Mutating a minibinder against the helicase SrmB

A methionine at the very start of the target chain marks one edge of this binding site, on a loop beside a patch of helices. The target is an archaeal ATP-dependent RNA helicase, SrmB, possibly just one domain of it.

The target sequence: MLRGFTPRLYQETILATAAMKNTLVVLPTGMGKTGVALLLAAQRLSQYPQSKILILAPTKPLAEQHLETFKKALELPEEKFVLFTGEVAPEKRAEIWQTAQIIFSTPQGLENDIIGNKIDISKVSLLVFDEAHRATGDYSYVFLAKQYQRKADWPRILALTASPGSDTTTIEEVCNNLGIEAVEIRTEKDPDVEPYVQPIDIEWKKVELPEEFKKVQRLLQQCIKSKIEQLKQYGIKGTFLSK

The starting binder, 94 residues long: QERWKQVNEPRDNEFEVKVISTKPSVGWALIRVTHRKTGSLDYPEVKKGDPPVRIPGSNVGMELVKISEDELVLRLIDLKTGESETRVFRRVRQ

Here is the predicted structure of the unmutated complex.
Amino acid sequence: MLRGFTPRLYQETILATAAMKNTLVVLPTGMGKTGVALLLAAQRLSQYPQSKILILAPTKPLAEQHLETFKKALELPEEKFVLFTGEVAPEKRAEIWQTAQIIFSTPQGLENDIIGNKIDISKVSLLVFDEAHRATGDYSYVFLAKQYQRKADWPRILALTASPGSDTTTIEEVCNNLGIEAVEIRTEKDPDVEPYVQPIDIEWKKVELPEEFKKVQRLLQQCIKSKIEQLKQYGIKGTFLSK
Amino acid sequence: QERWKQVNEPRDNEFEVKVISTKPSVGWALIRVTHRKTGSLDYPEVKKGDPPVRIPGSNVGMELVKISEDELVLRLIDLKTGESETRVFRRVRQ
Repeated sequence: MLRGFTPRLYQETILATAAMKNTLVVLPTGMGKTGVALLLAAQRLSQYPQSKILILAPTKPLAEQHLETFKKALELPEEKFVLFTGEVAPEKRAEIWQTAQIIFSTPQGLENDIIGNKIDISKVSLLVFDEAHRATGDYSYVFLAKQYQRKADWPRILALTASPGSDTTTIEEVCNNLGIEAVEIRTEKDPDVEPYVQPIDIEWKKVELPEEFKKVQRLLQQCIKSKIEQLKQYGIKGTFLSK
Repeated sequence: QERWKQVNEPRDNEFEVKVISTKPSVGWALIRVTHRKTGSLDYPEVKKGDPPVRIPGSNVGMELVKISEDELVLRLIDLKTGESETRVFRRVRQ
């Protein structure tokens, strides 16, 4: 199903977790978060060939970028890929939904369509949240995740972010809101990532990224430890989840 | 990362098969399948007792026959003819 795509070791290692559990993936910008979504989409379509894949991004340009990446890599007819934005009328979205297989959308219109019973998400086998750190308060991601988990026949959530926030309470809120069961974190220094890191020649960018990323990494490691402790009362072994 | 090596020779080499991850306690594995002529990739999950999972774009099904800490056996079945072969994997330990 995937063609012209060479998976990186860390993308396949993350896939092993994400195939079994709702997973938050934290990867630096440019380290192929979309590639993880692409691998998991192919995996879900192998299991559920007639199912739908729903990829959410907060803005039209981000959703379009994901659409272009998926169209190039997935061996599906071009008409199976659709983009929903606020500019598409609700009645038109409901019509297109019937035959679409891979849907890229901003979240707000989709929330309204579900409230109005215009689309049925029960056959979505993968729901992807790009910029998952936005899943707080009353942002549309929160509603969509809750409805999806209630209605889906074959639920799987993948949450992607480069910057999940600096506050432990906020990170826990995101994980709870999206139903996250596992967290996969990679930095440029991780053994399965290090072979794929390219030298960055722009000093301004290097200084800014390392410090902010280190703060985020520390907070997420604390969050993972807290979630692993909570999960231990259900018999889940923490040693293998810490990767 | 888990390491598995196929220890038998396949009769038909249409697909390269790699074991990505296993959970023997629940009879589960994640497999990478590569179509050798096209380079097309698929990532079926297989569970013991489940019917064969069809490899997209083919008439071949894949099923998990056996899984333990040290051995994994897959069956590749031509869903049209019923002909099958097994692929036997042993865990490589460091």

Every structure here, and every gain, loss or tie, is a computed estimate rather than a measurement. The binder's fourth strand pairs with the backbone of the target's M1 and L2, while its second and third strands face a helix. Each mutant is compared with the reference, the best design so far, and its mutations are kept only if it takes over that role.

What does V to I at position 53 do? This loop valine rests against the target's Q47. The mutation is predicted to be neutral, so the reference stays. Isoleucine touches the same glutamine, and its extra carbon seems to add little.

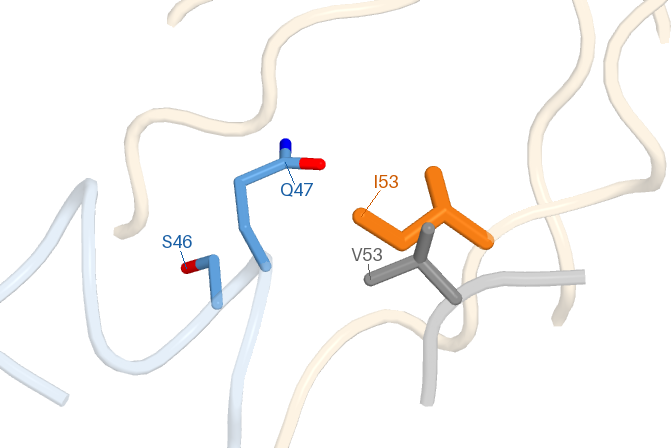
V to I at position 53 near the target's S46 and Q47, with the old side chain gray, the new one orange and target residues blue. In every panel, a dashed line is a polar contact in that particular model; a bond that most other predictions lack is treated as absent in the text.

How about L to F at position 41 with Y to W at position 43, both on the fourth strand? L41 pairs with the target's M1 and L2 and leans on P7, while Y43 hydrogen-bonds to E12 and sits against L15, L39 and Q43. The mutant comes out far behind in the prediction, with no reliable pose. Larger rings may crowd the site, and tryptophan lacks tyrosine's hydroxyl, but the two effects can't be separated.

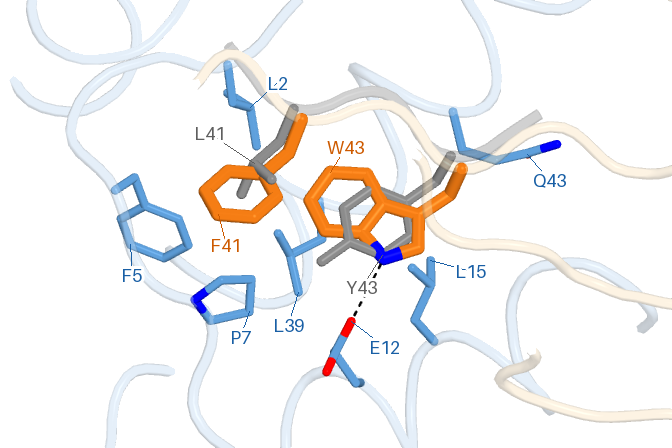
L to F at 41 and Y to W at 43, with the target's P7, E12 and L15.

What follows from P to S at position 56? The loop proline lies against the target's M1. Predicted affinity is higher, and this becomes the reference. Serine still touches M1, and the binder's S40 gains a hydrogen bond to the target's L2 backbone, though D42 stops packing on M1. A more flexible loop may let the target's first residues settle better.

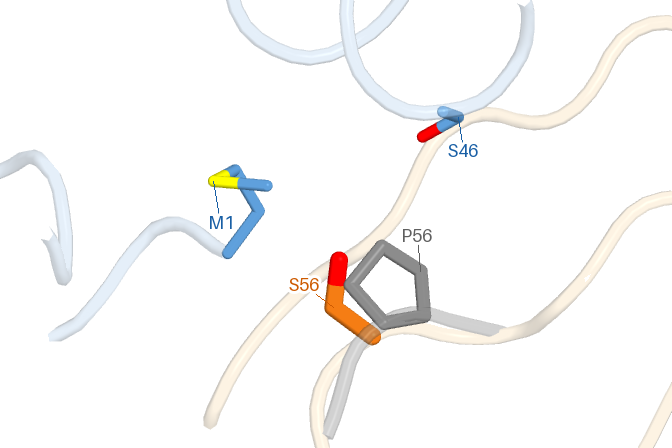
P to S at 56, beside the target's M1 and S46.

What if we combine L to Y at position 30, P to V at position 44 and E to D at position 45? L30, on the third strand, covers the target's L15 and A16. On the fourth, P44 grazes the target's S46 and Q47, and E45 lies against Q47 with a backbone hydrogen bond. This is a much poorer predicted binder, lacking a trustworthy pose. Tyrosine may be too large at 30, though any of the three could be responsible.

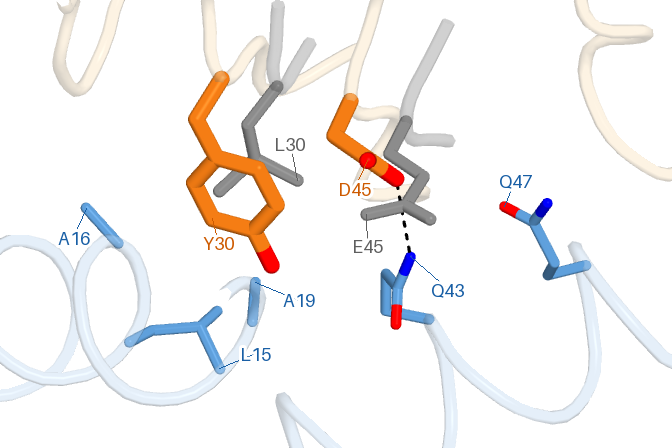
L to Y at 30 and E to D at 45, with the target's L15, A16 and Q47.

And E to A at position 45 alone? This trims the glutamate lying against the target's Q47. The mutation is predicted to be strongly deleterious, and no dependable pose emerges. Lost packing may matter in this setting, but alanine can still make backbone hydrogen bonds, so the old contacts explain little.

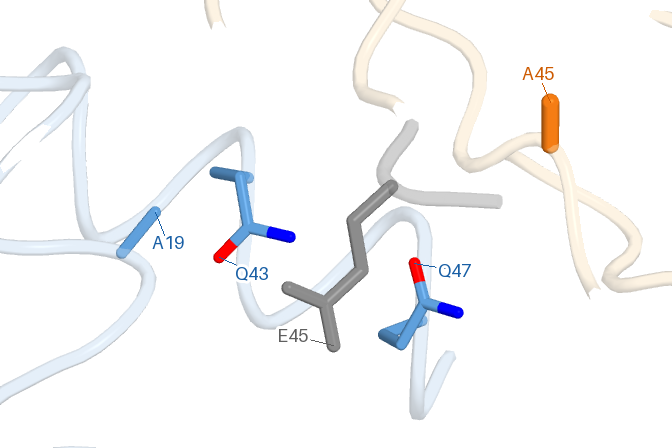
E to A at 45, overlaid on the reference near the target's Q43 and Q47.

What about I to F at position 20? This second-strand isoleucine only brushes the target's E12. Predicted affinity is much lower. The ring does reach the target's E12 and A16, but the binder's V53 loses Q47. Added bulk may lever the binder out of its fit.

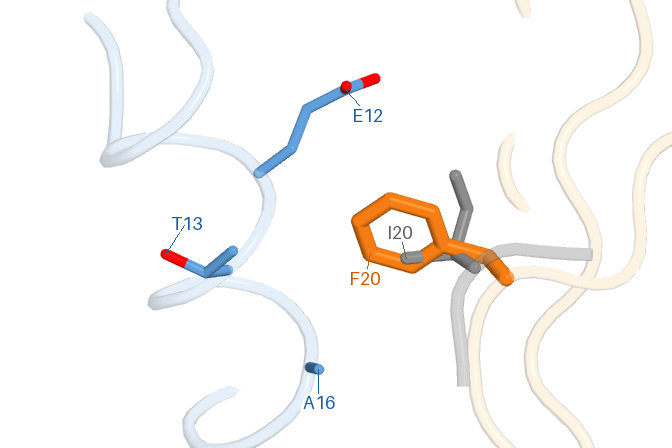
I to F at 20, facing the target's E12, T13 and A16.

How does L to F at position 30 fare? The leucine sits on the target's L15 and A16. The mutant falls far behind in the prediction and cannot be placed with confidence. Both side chains are hydrophobic, so shape is the likely problem: a rigid ring may not fit against this helix.

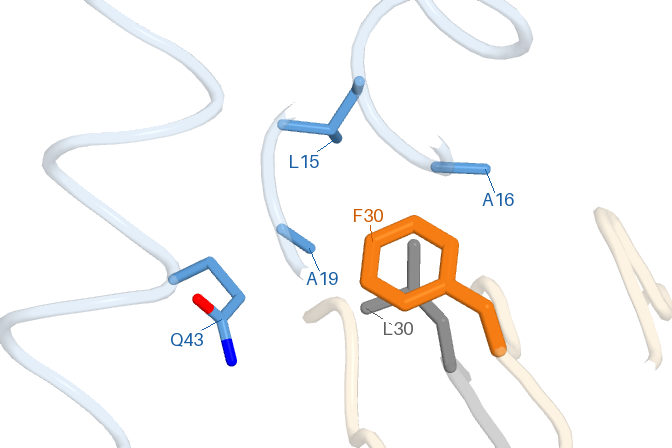
L to F at 30, with the target's L15, A16 and A19.

What comes of L to Y at position 30 with V to Q at position 53? The old residues touch the target's L15 and A16, and its Q47, respectively. The pair is predicted to be highly deleterious, leaving the pose uncertain. That fits a dislike of rings at 30, although the glutamine's share is unknown.

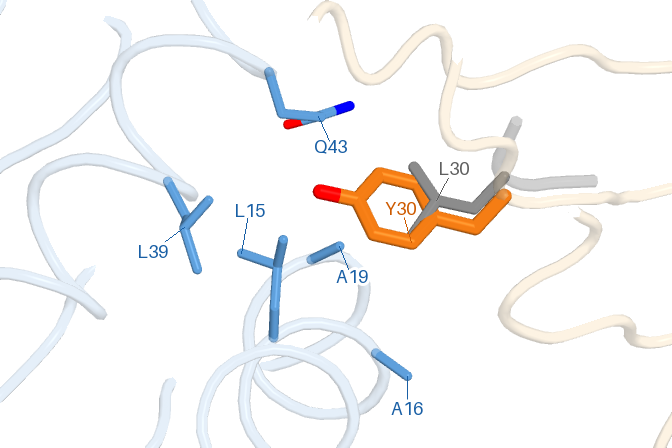
L to Y at 30, with the target's L15, A16 and L39.

What happens with L to E at position 41, Y to W at position 43 and P to N at position 44? These residues meet the target at M1, L2 and P7, in the pocket by E12, and lightly at S46 and Q47. Predicted affinity drops sharply, with no convincing pose. A charge beside the target's nonpolar P7 could be costly, as could losing the tyrosine.

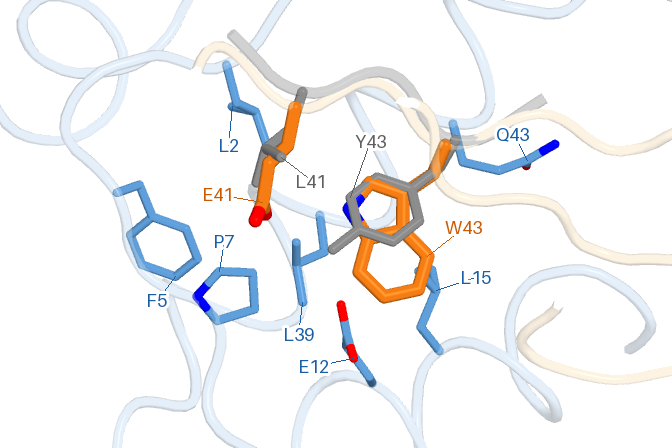
L to E at 41 and Y to W at 43, overlaid on the reference near the target's P7 and E12.

How do I to K at position 20 and K to I at position 23 play out? I20 skims the target's E12, while K23, on the same strand, rests on the target's M20 near the like charge of its K21. The mutant is a far poorer predicted binder, with no settled pose. On charge alone both mutations look reasonable, so the contacts leave this unexplained.

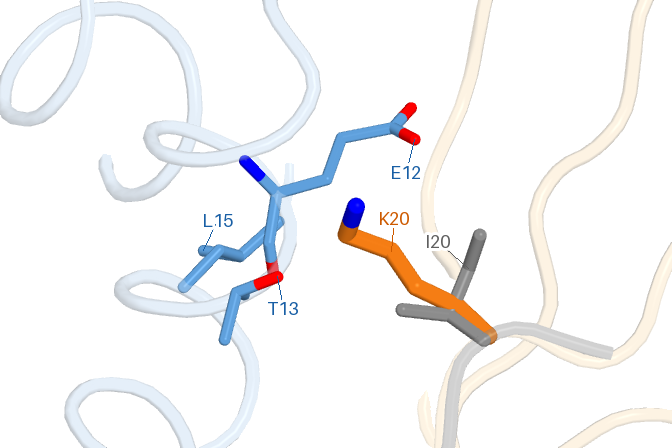
I to K at 20, overlaid on the reference near the target's E12 and T13.

What about D to T at position 42 with V to I at position 53? D42, on the fourth strand, hydrogen-bonds to the target's M1 backbone, and V53 touches its Q47. The pair comes out ahead in the prediction and becomes the reference. Threonine packs on M1 instead, isoleucine keeps Q47, and the binder's S40 loses its bond to L2. The earlier tie at 53 hints that threonine's packing helps, but threonine is never tested alone.

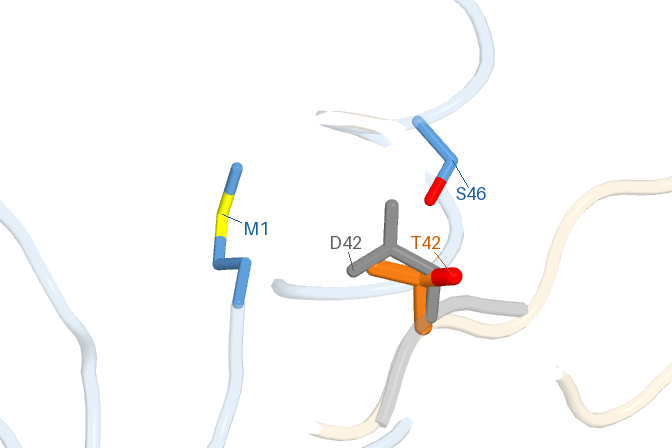
D to T at 42, with the target's M1 and S46.

What results from S to A at position 40, L to H at position 41 and Y to H at position 43? S40 hydrogen-bonds to the target's M1 backbone and E75, L41 lies along M1, L2 and P7, and Y43 fills the pocket by E12. Predicted affinity is far lower, and the pose is unreliable. Removing a hydroxyl and much nonpolar surface together probably undermines the fourth strand's hold.

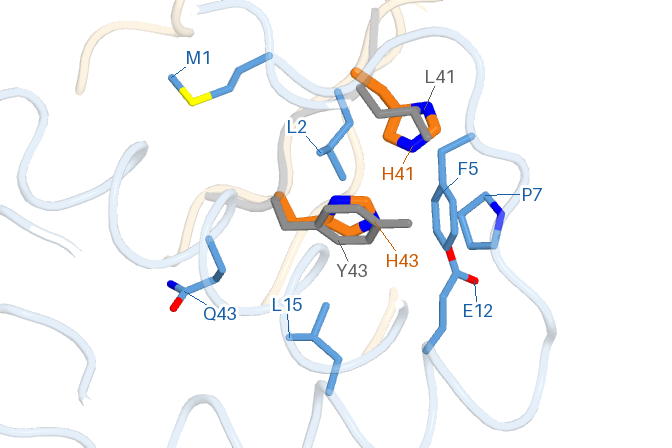
L to H at 41 and Y to H at 43, overlaid on the reference near the target's L2, P7 and E12.

How does E to A at position 45 behave in the current reference? The glutamate still packs and hydrogen-bonds at the target's Q47. Again the mutant lands far behind in the prediction, without a credible pose. The changes at 42 and 53 apparently do not compensate.

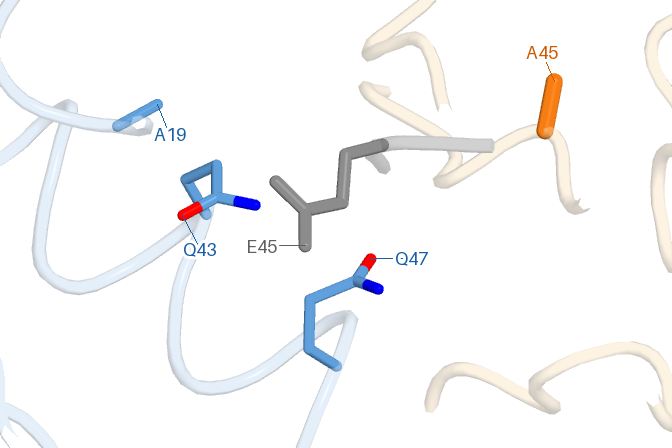
E to A at 45, overlaid on the reference beside the target's A19, Q43 and Q47.

What about L to H at position 30, P to L at position 44 and E to S at position 45? The old residues meet the target's L15 and A16, its S46 and Q47, and its Q47, respectively. The combination is predicted to be strongly deleterious, and the binder shifts. H30 keeps only the target's A16, L44 grazes A16, and S45 grazes A16 and M20. The binder's K23 loses M20, and S40 loses its bonds to M1 and E75. Another ring at 30 is a plausible contributor.

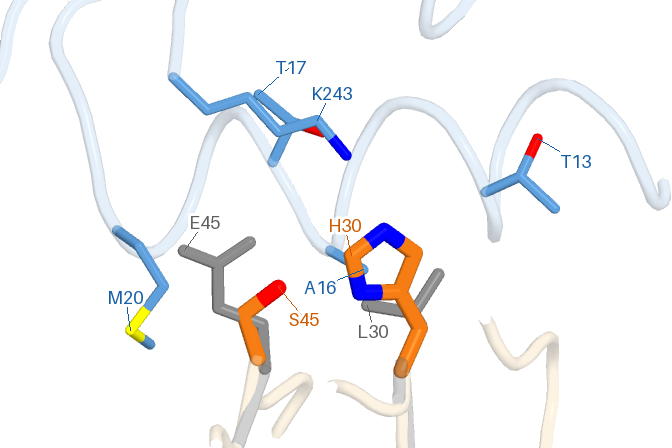
L to H at 30 and E to S at 45 near the target's A16 and M20, with the old binder overlaid on the new pose.

What do T to Q at position 38 and S to V at position 40 do? T38, in a loop, makes a backbone hydrogen bond to the target's R3, and S40 bonds to its M1 and E75. Predicted affinity is lower. Glutamine preserves the R3 bond, while valine merely packs on M1, so the missing hydroxyl is the likelier cause.

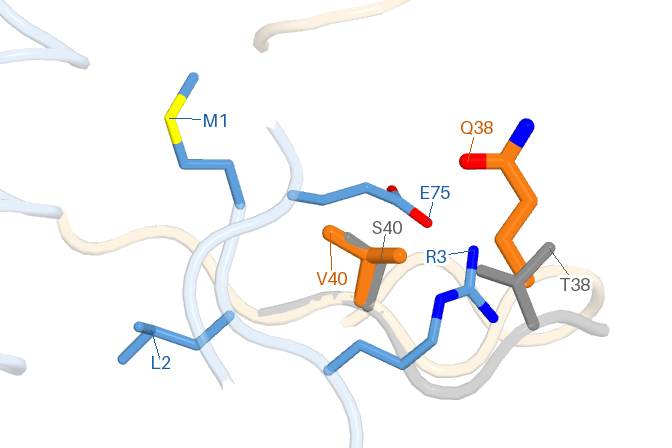
T to Q at 38 and S to V at 40, with the target's M1, R3 and E75.

And T to D at position 42, P to L at position 44 and E to A at position 45? T42 packs on the target's M1, P44 brushes S46 and Q47, and E45 holds Q47. This is a better predicted binder and the new reference. D42 regains the bond to the target's M1 backbone, L44 grazes S46, and A45 packs on Q43. The binder's W28 now reaches the target's A19, while S40 bonds to L2 and Y43 packs on it. The binder's T38 lets go of R3, and I53 of Q47. Since alanine at 45 is deleterious alone in both predictions, the mutations probably act together to reseat the strand.

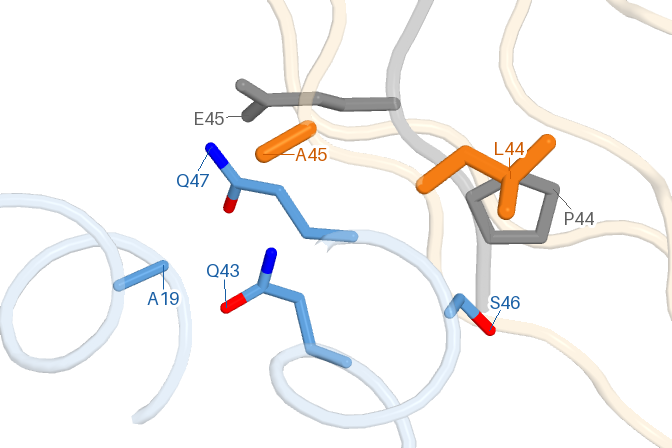
P to L at 44 and E to A at 45, with the target's Q43, S46 and Q47.

That mutant is the best overall, far ahead of the start in the prediction and with a confidently modelled interface. It carries L44, A45, I53 and S56, with position 42 back to aspartate.

Its sequence: QERWKQVNEPRDNEFEVKVISTKPSVGWALIRVTHRKTGSLDYLAVKKGDPPIRISGSNVGMELVKISEDELVLRLIDLKTGESETRVFRRVRQ

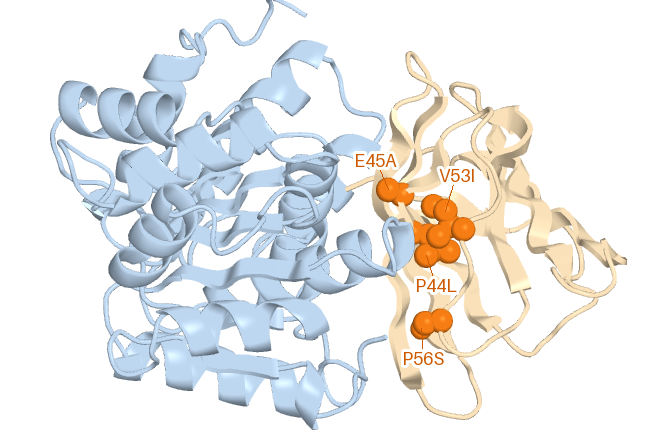
The final complex, with the target pale blue, the binder pale orange and side chains that differ from the start as orange spheres.

The predictions favor a binder whose fourth strand carries the interface: serine at 40 to bond with the target's first residues and E75, leucine at 41 against P7, and tyrosine at 43 spanning E12 and the nonpolar L2, L15 and L39. These three are only ever mutated in groups, so their individual importance is inferred. Facing the target's M1, serine beats proline at 56, and either aspartate or threonine can serve at 42.

Against the target's helix, the predictions favor leucine at 30 and isoleucine at 20, supported by the binder's untested W28 on A19 and M20 and its R32 salt bridge to E12. Position 53 takes valine or isoleucine. They disfavor rings at 20 and 30, a nonpolar residue at 40, and alanine at 45 unless its neighbours change with it, as with L44 and D42.